# Shaping a nanobody interface against the toxin RelE

The target is the addiction module toxin RelE from Candidatus Woesearchaeota, possibly a single domain of it: MVYFTDIQPTEHYLKEHEKDVTWDKVVEIIFTTKDPRKKGNRFEIEKHGYYVLFEIKNKVLYVINAKKL

The starting binder is a 123-residue nanobody: QVQLVESGGGLVQAGGSLRLSCAASGATDSIGLMTWFRQAPGKEREFVAAVWVEDGRITYLPSVKGRFTISRDNAKNTVYLQMSSLKPEDTAVYYCGGVPADPDYLSFYPDYWGQGTQVTVSS

Structure prediction before any mutation:
Amino acid sequence: MVYFTDIQPTEHYLKEHEKDVTWDKVVEIIFTTKDPRKKGNRFEIEKHGYYVLFEIKNKVLYVINAKKL
Amino acid sequence: QVQLVESGGGLVQAGGSLRLSCAASGATDSIGLMTWFRQAPGKEREFVAAVWVEDGRITYLPSVKGRFTISRDNAKNTVYLQMSSLKPEDTAVYYCGGVPADPDYLSFYPDYWGQGTQVTVSS
């Protein structure tokens, strides 16, 4: 079973992407998504004109990228 | 196979508090994540808080963190949402949701929903 028990922004997201997609919006996108697409060791969501890229490491979901499409 | 029933909603003045409850019954062993969502008139359903059944870890919508507290009573299969410092913007129907523990794919969105309980915050 793949799961996580925490969600955190990465420094890359905070520095490069938070201005484009707020953390509230990222959390909302994640918790309204079923079956995000696997991309290597990472996961992608495309939803309602937004893109979110994340990975899960040590039961923590780390958001790497988010942007408007 | 899973039933969720919310209670505890009502009318409250701004600055007040309410405690919502969600009682789960049926095949509750299949639930991996218990959640609260809310839906204001004219808006899409919005994530509020979640608790993982296995280890009790908690996630909040950042804008409610510090005002809302989710908790779970494992023995009663009941999840609570304690809301304090309520604002008119918190007015919504609050829904309890259950996300299946599925080893085959990752999901964060509930398959199981309650009927909702109305929370109205007056100024």

## The site

The nanobody covers a stretch near the target's N-terminus, including Y3, F4 and T5, a helix running through W23 to T32, and the loop that follows. Its CDR2 lies along the N-terminal stretch, while its framework residues F47, L61, P62 and S63 meet the helix. CDR3 reaches the loop and a hydrophobic patch around target F4, I30 and F31. Residues are numbered sequentially along each chain, without an antibody numbering scheme.

All structures, and all verdicts on whether a change helps, harms or preserves binding, are computed rather than measured. Each variant is made from the best design so far, called the parent, and replaces it only by outperforming it.

## The rings against target F4

Versus the parent, W52F is predicted to bind about equally well. In CDR2, W52 rests against target F4 and T5 and hydrogen-bonds to the F4 backbone. Phenylalanine lacks the indole NH and loses that bond, but keeps the packing and adds target V2, which may compensate. The parent retains W52.

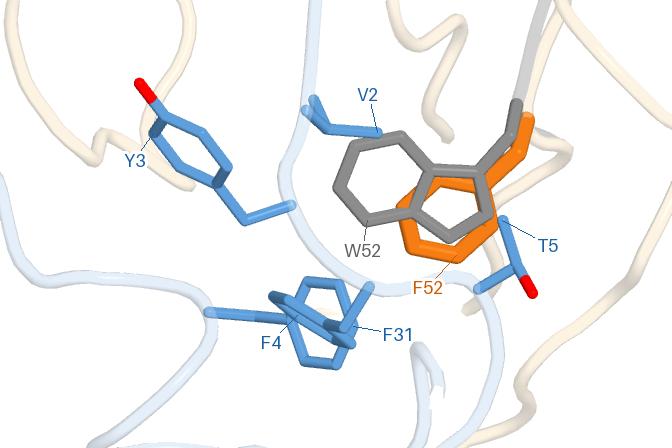
W52F beside target V2, Y3, F4, T5 and F31, with the old side chain in gray, the new one in orange and target residues in blue. These views use one predicted model apiece and draw its polar contacts as dashes; the description keeps to bonds found in a majority of the models.

The W52F, F108G variant is set against the parent, and its computed binding is essentially indistinguishable. In CDR3, F108 contacts target F4, I30, F31, F54 and L61 and makes a backbone hydrogen bond with target T33, whereas glycine only grazes this patch. Meanwhile, binder F52 reaches target F31, and binder A101 gains a backbone bond to target M1. Such rearrangements may offset the missing ring. Neither mutation is kept.

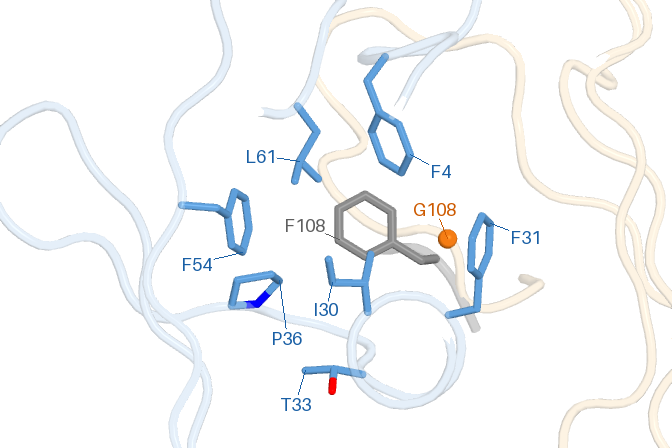
F108G with target F4, I30, F31, T33, F54 and L61.

The verdict on S107D with Y109D is poorer predicted binding. In the parent's CDR3, S107 lightly brushes target T33, K34 and D35, and Y109 lies against target T32 and K34. The variant cannot be placed reliably on the target. Lost aromatic packing and added negative charge are both plausible causes, and the parent stands.

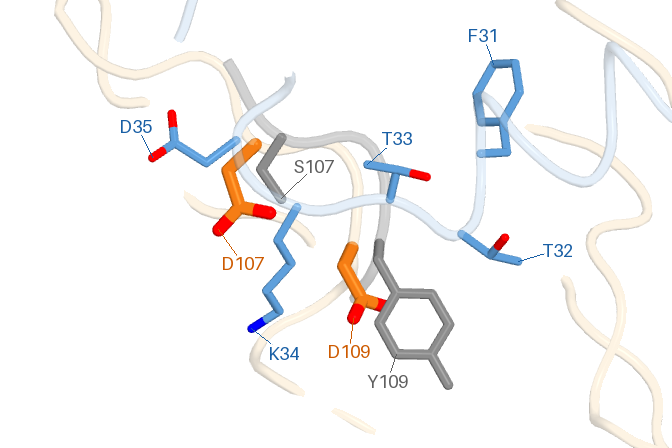
S107D and Y109D beside the target segment from F31 to D35.

## CDR3 between the target's N-terminus and loop

Compared with the parent, A101E with Y105R is predicted to bind better. Binder position 101 makes only glancing contact with target M1, before and after. At 105, tyrosine leans on target D35, whereas arginine lies against target M1 and forms a backbone hydrogen bond with V2. Binder S107 gains a bond to the target T33 backbone, although binder L106 loses its bond to target D35 and binder D111 its salt bridge to target K34. CDR3 appears to shift toward the target's N-terminus, but neither mutation can be credited alone. Both enter the new parent.

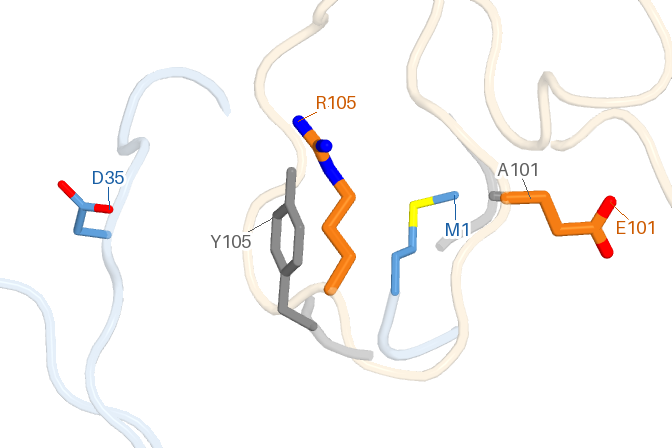
A101E and Y105R with target M1 and D35.

When the P100D, Y109Q variant is set against this parent, its modelled binding is far inferior. Binder P100 scarcely meets target M1, though its ring may constrain CDR3, and Y109 covers target T32 and K34. No dependable bound structure emerges, so the contacts cannot separate a change in loop shape from a loss of packing. Both mutations are discarded.

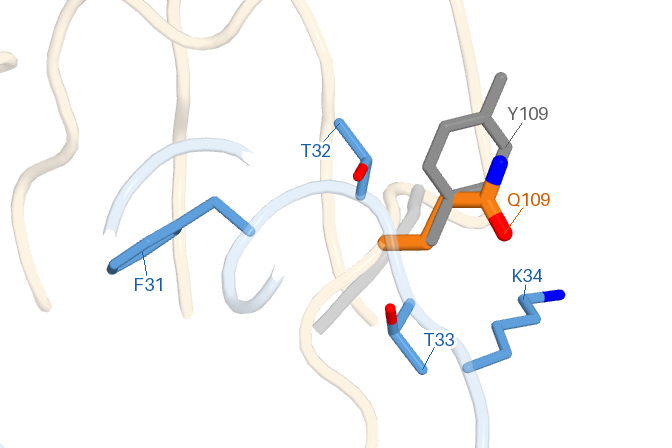
Y109Q beside target F31, T32, T33 and K34.

For T59S with L106F, the prediction is much poorer binding. In the parent, T59 of CDR2 touches target F31, and L106 of CDR3 sits against target P36 and F43. Serine removes a methyl group and phenylalanine adds a rigid ring. Either could spoil the fit, but the variant's placement is too uncertain to tell. The parent is unchanged.

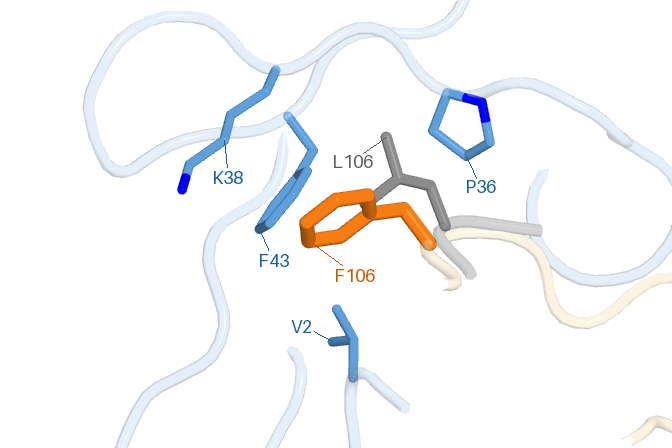
L106F with target V2, P36, K38 and F43.

Relative to the parent, D102L is expected to bind worse. The backbone of binder D102 hydrogen-bonds to that of target M1, while leucine leaves only a faint contact. Aspartate often stabilizes turns, so it may hold CDR3 in the shape this bond needs. Gains elsewhere, including a salt bridge from binder E54 to target K59, apparently fall short, and D102 stays.

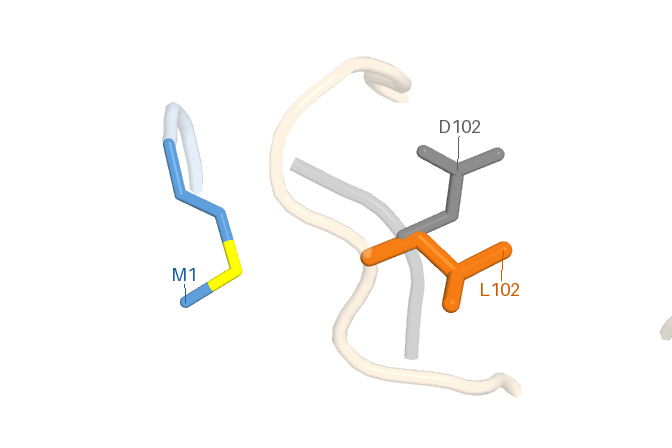
D102L next to target M1.

The G32L, L106I variant is compared with the parent, and its computed binding is inferior. In CDR1, the new L32 reaches target Y3. Binder I106 preserves the contacts with target P36 and F43, adding V2 and a backbone bond to D35. Binder S107, however, loses its bond to target T33. That loss may matter, but the contacts, mostly gains, do not clearly explain the result. Neither mutation is retained.

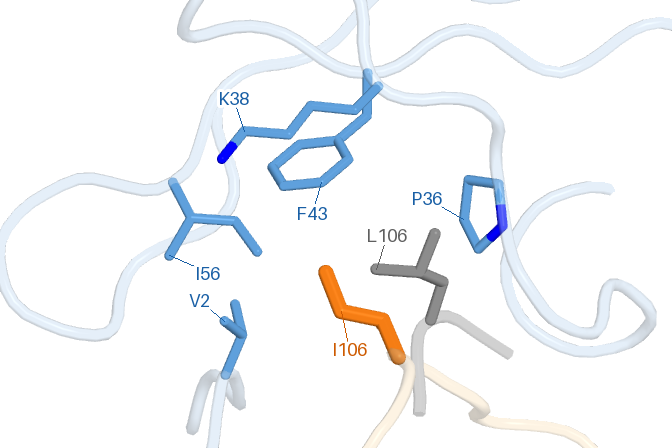
L106I with target V2, P36, K38, F43 and I56.

The outcome for V99R is poorer predicted binding. Near the start of CDR3, V99 presses against target M1, a good match between nonpolar side chains. The long, charged arginine finds no stable partner on the target, so losing this contact is a likely cause. Valine remains.

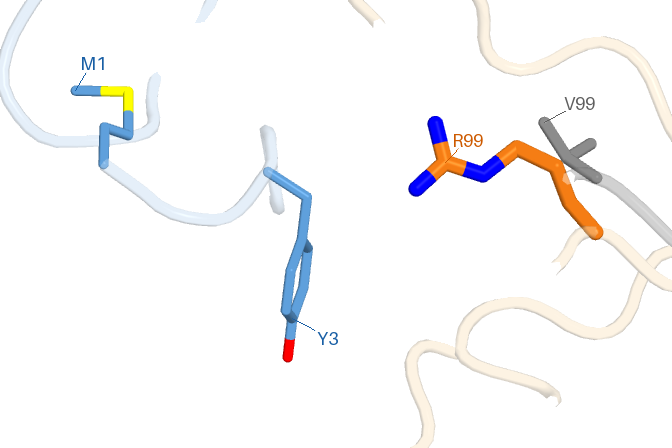
V99R with target M1 and Y3.

Versus the parent, S107D alone is predicted to bind worse. Binder S107 hydrogen-bonds to the backbone of target T33 and touches K34. Aspartate touches target K34 and P36, but loses the bond and forms no salt bridge with the lysine. A hydroxyl can donate a hydrogen bond and a carboxylate cannot, which may also bear on the earlier S107D, Y109D result. Serine is kept.

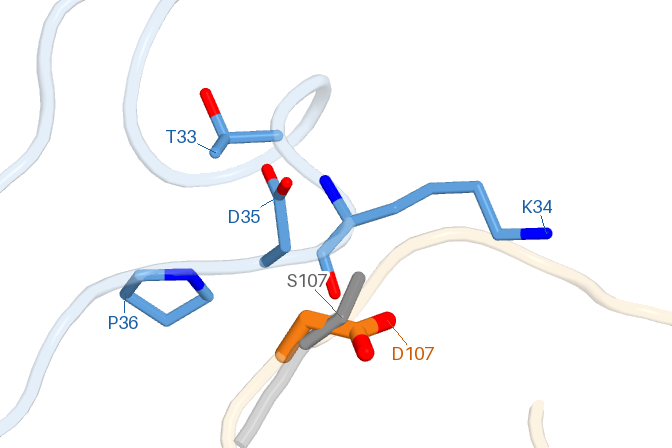
S107D beside target T33, K34, D35 and P36.

## CDR2 and CDR3 along the target's N-terminal stretch

The R57S variant is set against the parent, and its modelled binding is far superior. Both side chains at this CDR2 position contact target T5, so the local contact explains little. The gains lie elsewhere: binder A50 meets target F31, binder D55 settles against target Y3, and binder P103 forms a backbone bond with target M1, although binder L106 leaves target F43. Removing a long, charged side chain may let the nanobody seat more closely. This variant becomes the parent.

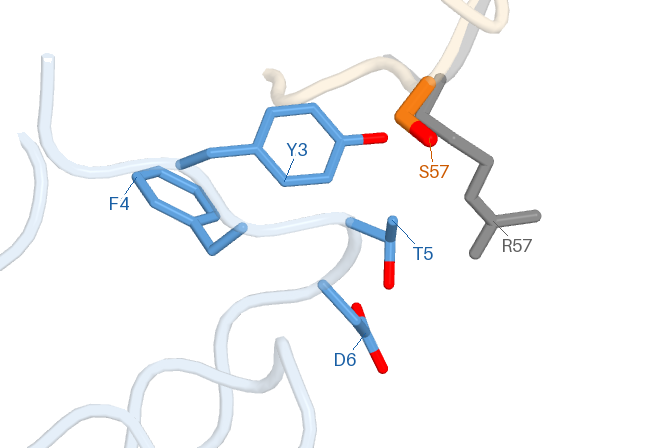
R57S beside target Y3, F4, T5 and D6.

The verdict on F108Y is improved predicted binding. Binder F108 now nestles among target V2, F4, I30 and F31. Tyrosine keeps these contacts, adds target M1 and hydrogen-bonds to the V2 backbone. Its hydroxyl probably helps by satisfying a polar group at the edge of a hydrophobic patch. Binder R105 also moves its backbone bond from target V2 to M1, and binder S57 gains a bond to target Y3. F108Y is carried forward.

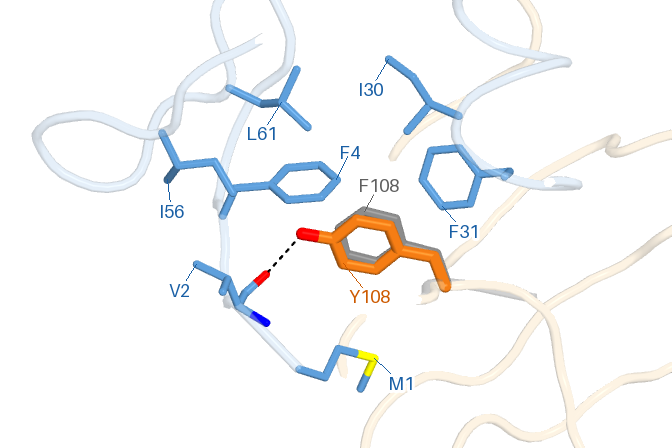
F108Y among target M1, V2, F4, I30 and F31.

Against this parent, S57P with R105F is predicted to bind far worse. Proline, which has no hydroxyl and restricts the CDR2 backbone, loses the bond to target Y3 and most contact with T5. Binder F105 keeps the backbone bond to target M1 but no longer packs against it, and the bond from binder S107 to target T33 disappears. Either mutation could be responsible, and both are dropped.

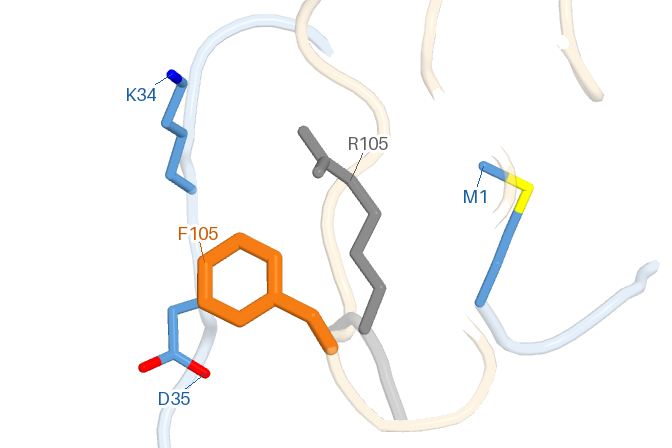
R105F with target M1, K34 and D35.

The T59I, L106D variant is weighed against the parent, and its computed binding is about the same. Where binder T59 touches only target F31, the larger isoleucine also reaches F4, D6 and I7. Binder D106 trades target P36 for K38 and F43. Contacts from binder A50 to target F31 and from binder Y108 to target I30 are lost, so gains and losses may cancel. The parent stands.

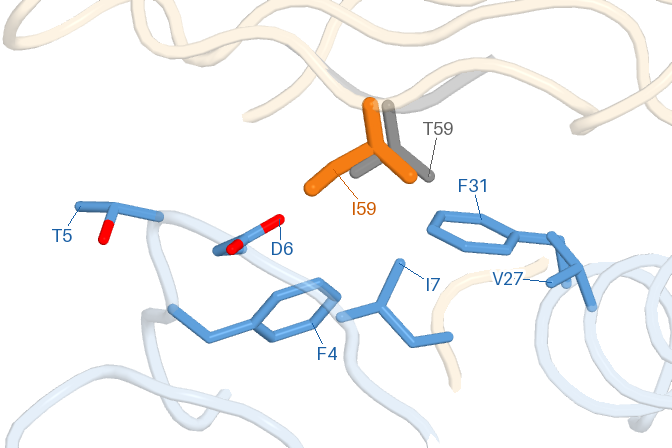
T59I with target F4, D6, I7, V27 and F31.

For D104E, the prediction is that binding is essentially unaffected. Both acidic side chains at this CDR3 position lie at the margin of the interface, hardly reaching target M1. An extra methylene with the same charge presumably has little to disturb, and D104 is retained.

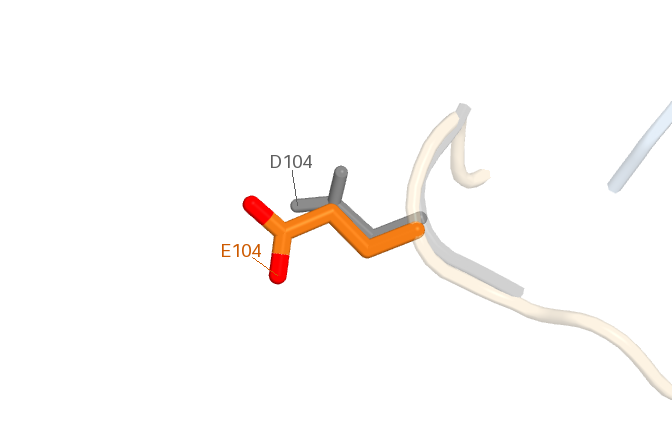
D104E, with no target residue close enough to be drawn.

Versus the parent, Y108I is expected to bind far worse. Isoleucine still contacts target F4, I30 and F31, but gives up the packing with M1 and V2 and the bond to the V2 backbone. Binder D55 also stops packing against target Y3, and binder S57 loses its bond there. Since glycine at 108 is tolerated alongside W52F in the starting design, lost bulk alone is an unlikely explanation. The present arrangement seems to depend on tyrosine's reach to the target's N-terminus, and Y108 stays.

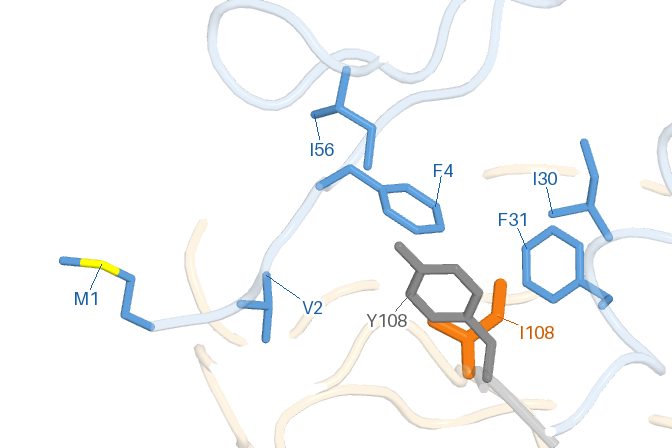
Y108I among target M1, V2, F4, I30 and F31.

The W52V variant is set against the parent, and its modelled binding is inferior. Binder W52 now spans target M1, Y3 and F4 and bonds to the F4 backbone. Valine reaches only Y3, and binder D55 and S57 lose their hydrogen bonds to that residue. Taken with the earlier tolerance of phenylalanine, this suggests that a broad aromatic surface matters here. Tryptophan is kept.

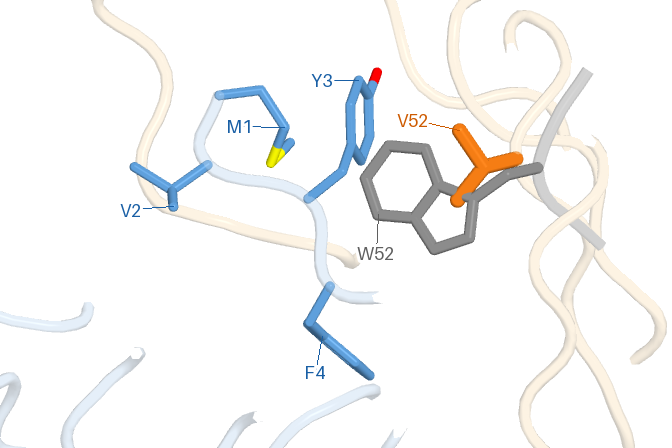
W52V beside target M1, V2, Y3 and F4.

The outcome for V99T with R105Y is much poorer predicted binding. Binder T99 still touches target M1, though with a polar hydroxyl in place of a methyl group. Binder Y105 keeps the backbone bond to M1 but loses the packing, as F105 does, and binder L61 parts from target E28. A poorer setting for the methionine is plausible, but these modest changes do not fully explain so large a drop. Neither mutation is adopted.

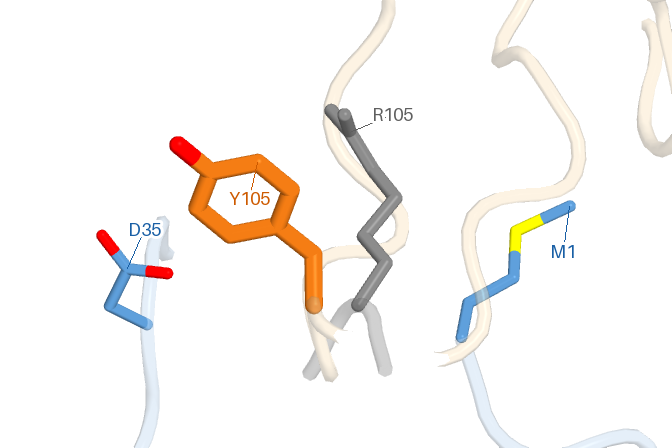
R105Y with target M1 and D35.

## The whole interface

The best design overall carries R57S, A101E, Y105R and F108Y. It is predicted to bind far better than the starting nanobody, and its interface is modelled with confidence.

Its sequence is: QVQLVESGGGLVQAGGSLRLSCAASGATDSIGLMTWFRQAPGKEREFVAAVWVEDGSITYLPSVKGRFTISRDNAKNTVYLQMSSLKPEDTAVYYCGGVPEDPDRLSYYPDYWGQGTQVTVSS

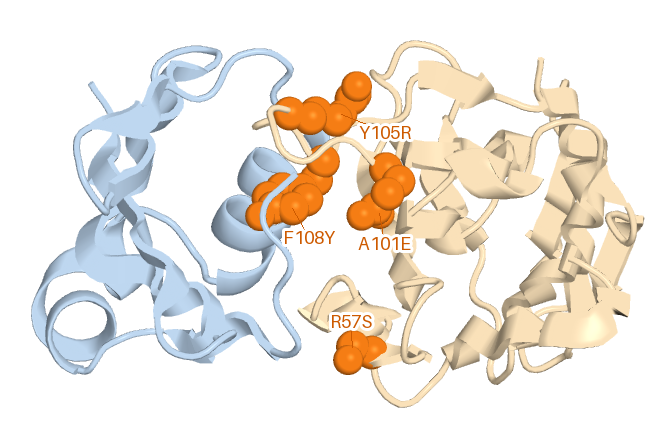
The final complex, with the target in pale blue, the binder in pale orange and the side chains that differ from the start as orange spheres.

The predictions favor a binder that holds the target's N-terminal stretch while covering the hydrophobic patch beside it. Tyrosine at binder position 108 does both, laying its ring against target F4, I30 and F31 and bonding to the V2 backbone. Around target M1, the favored CDR3 offers nonpolar V99 and backbone hydrogen bonds from D102, P103 and R105. Arginine appears preferable to an aromatic residue at 105, although that position never changes alone.

In CDR2, the predictions favor an aromatic ring at 52 and a small, polar serine at 57, near target Y3 and T5. At the target's loop, they favor the hydroxyl of binder S107 and, on the evidence of paired mutations only, the ring of Y109. Framework residues F47, L61, P62 and S63 cover the helix but remain untested.

The substitutions to avoid, each predicted to weaken binding on its own, are valine at binder position 52, arginine at 99, leucine at 102, aspartate at 107 and isoleucine at 108. Position 104 accepts either acidic residue, and T59I with L106D is tolerated as a pair. Extra contacts alone do not ensure a gain: the predictions favor side chains that add packing while preserving hydrogen bonds to the target's backbone.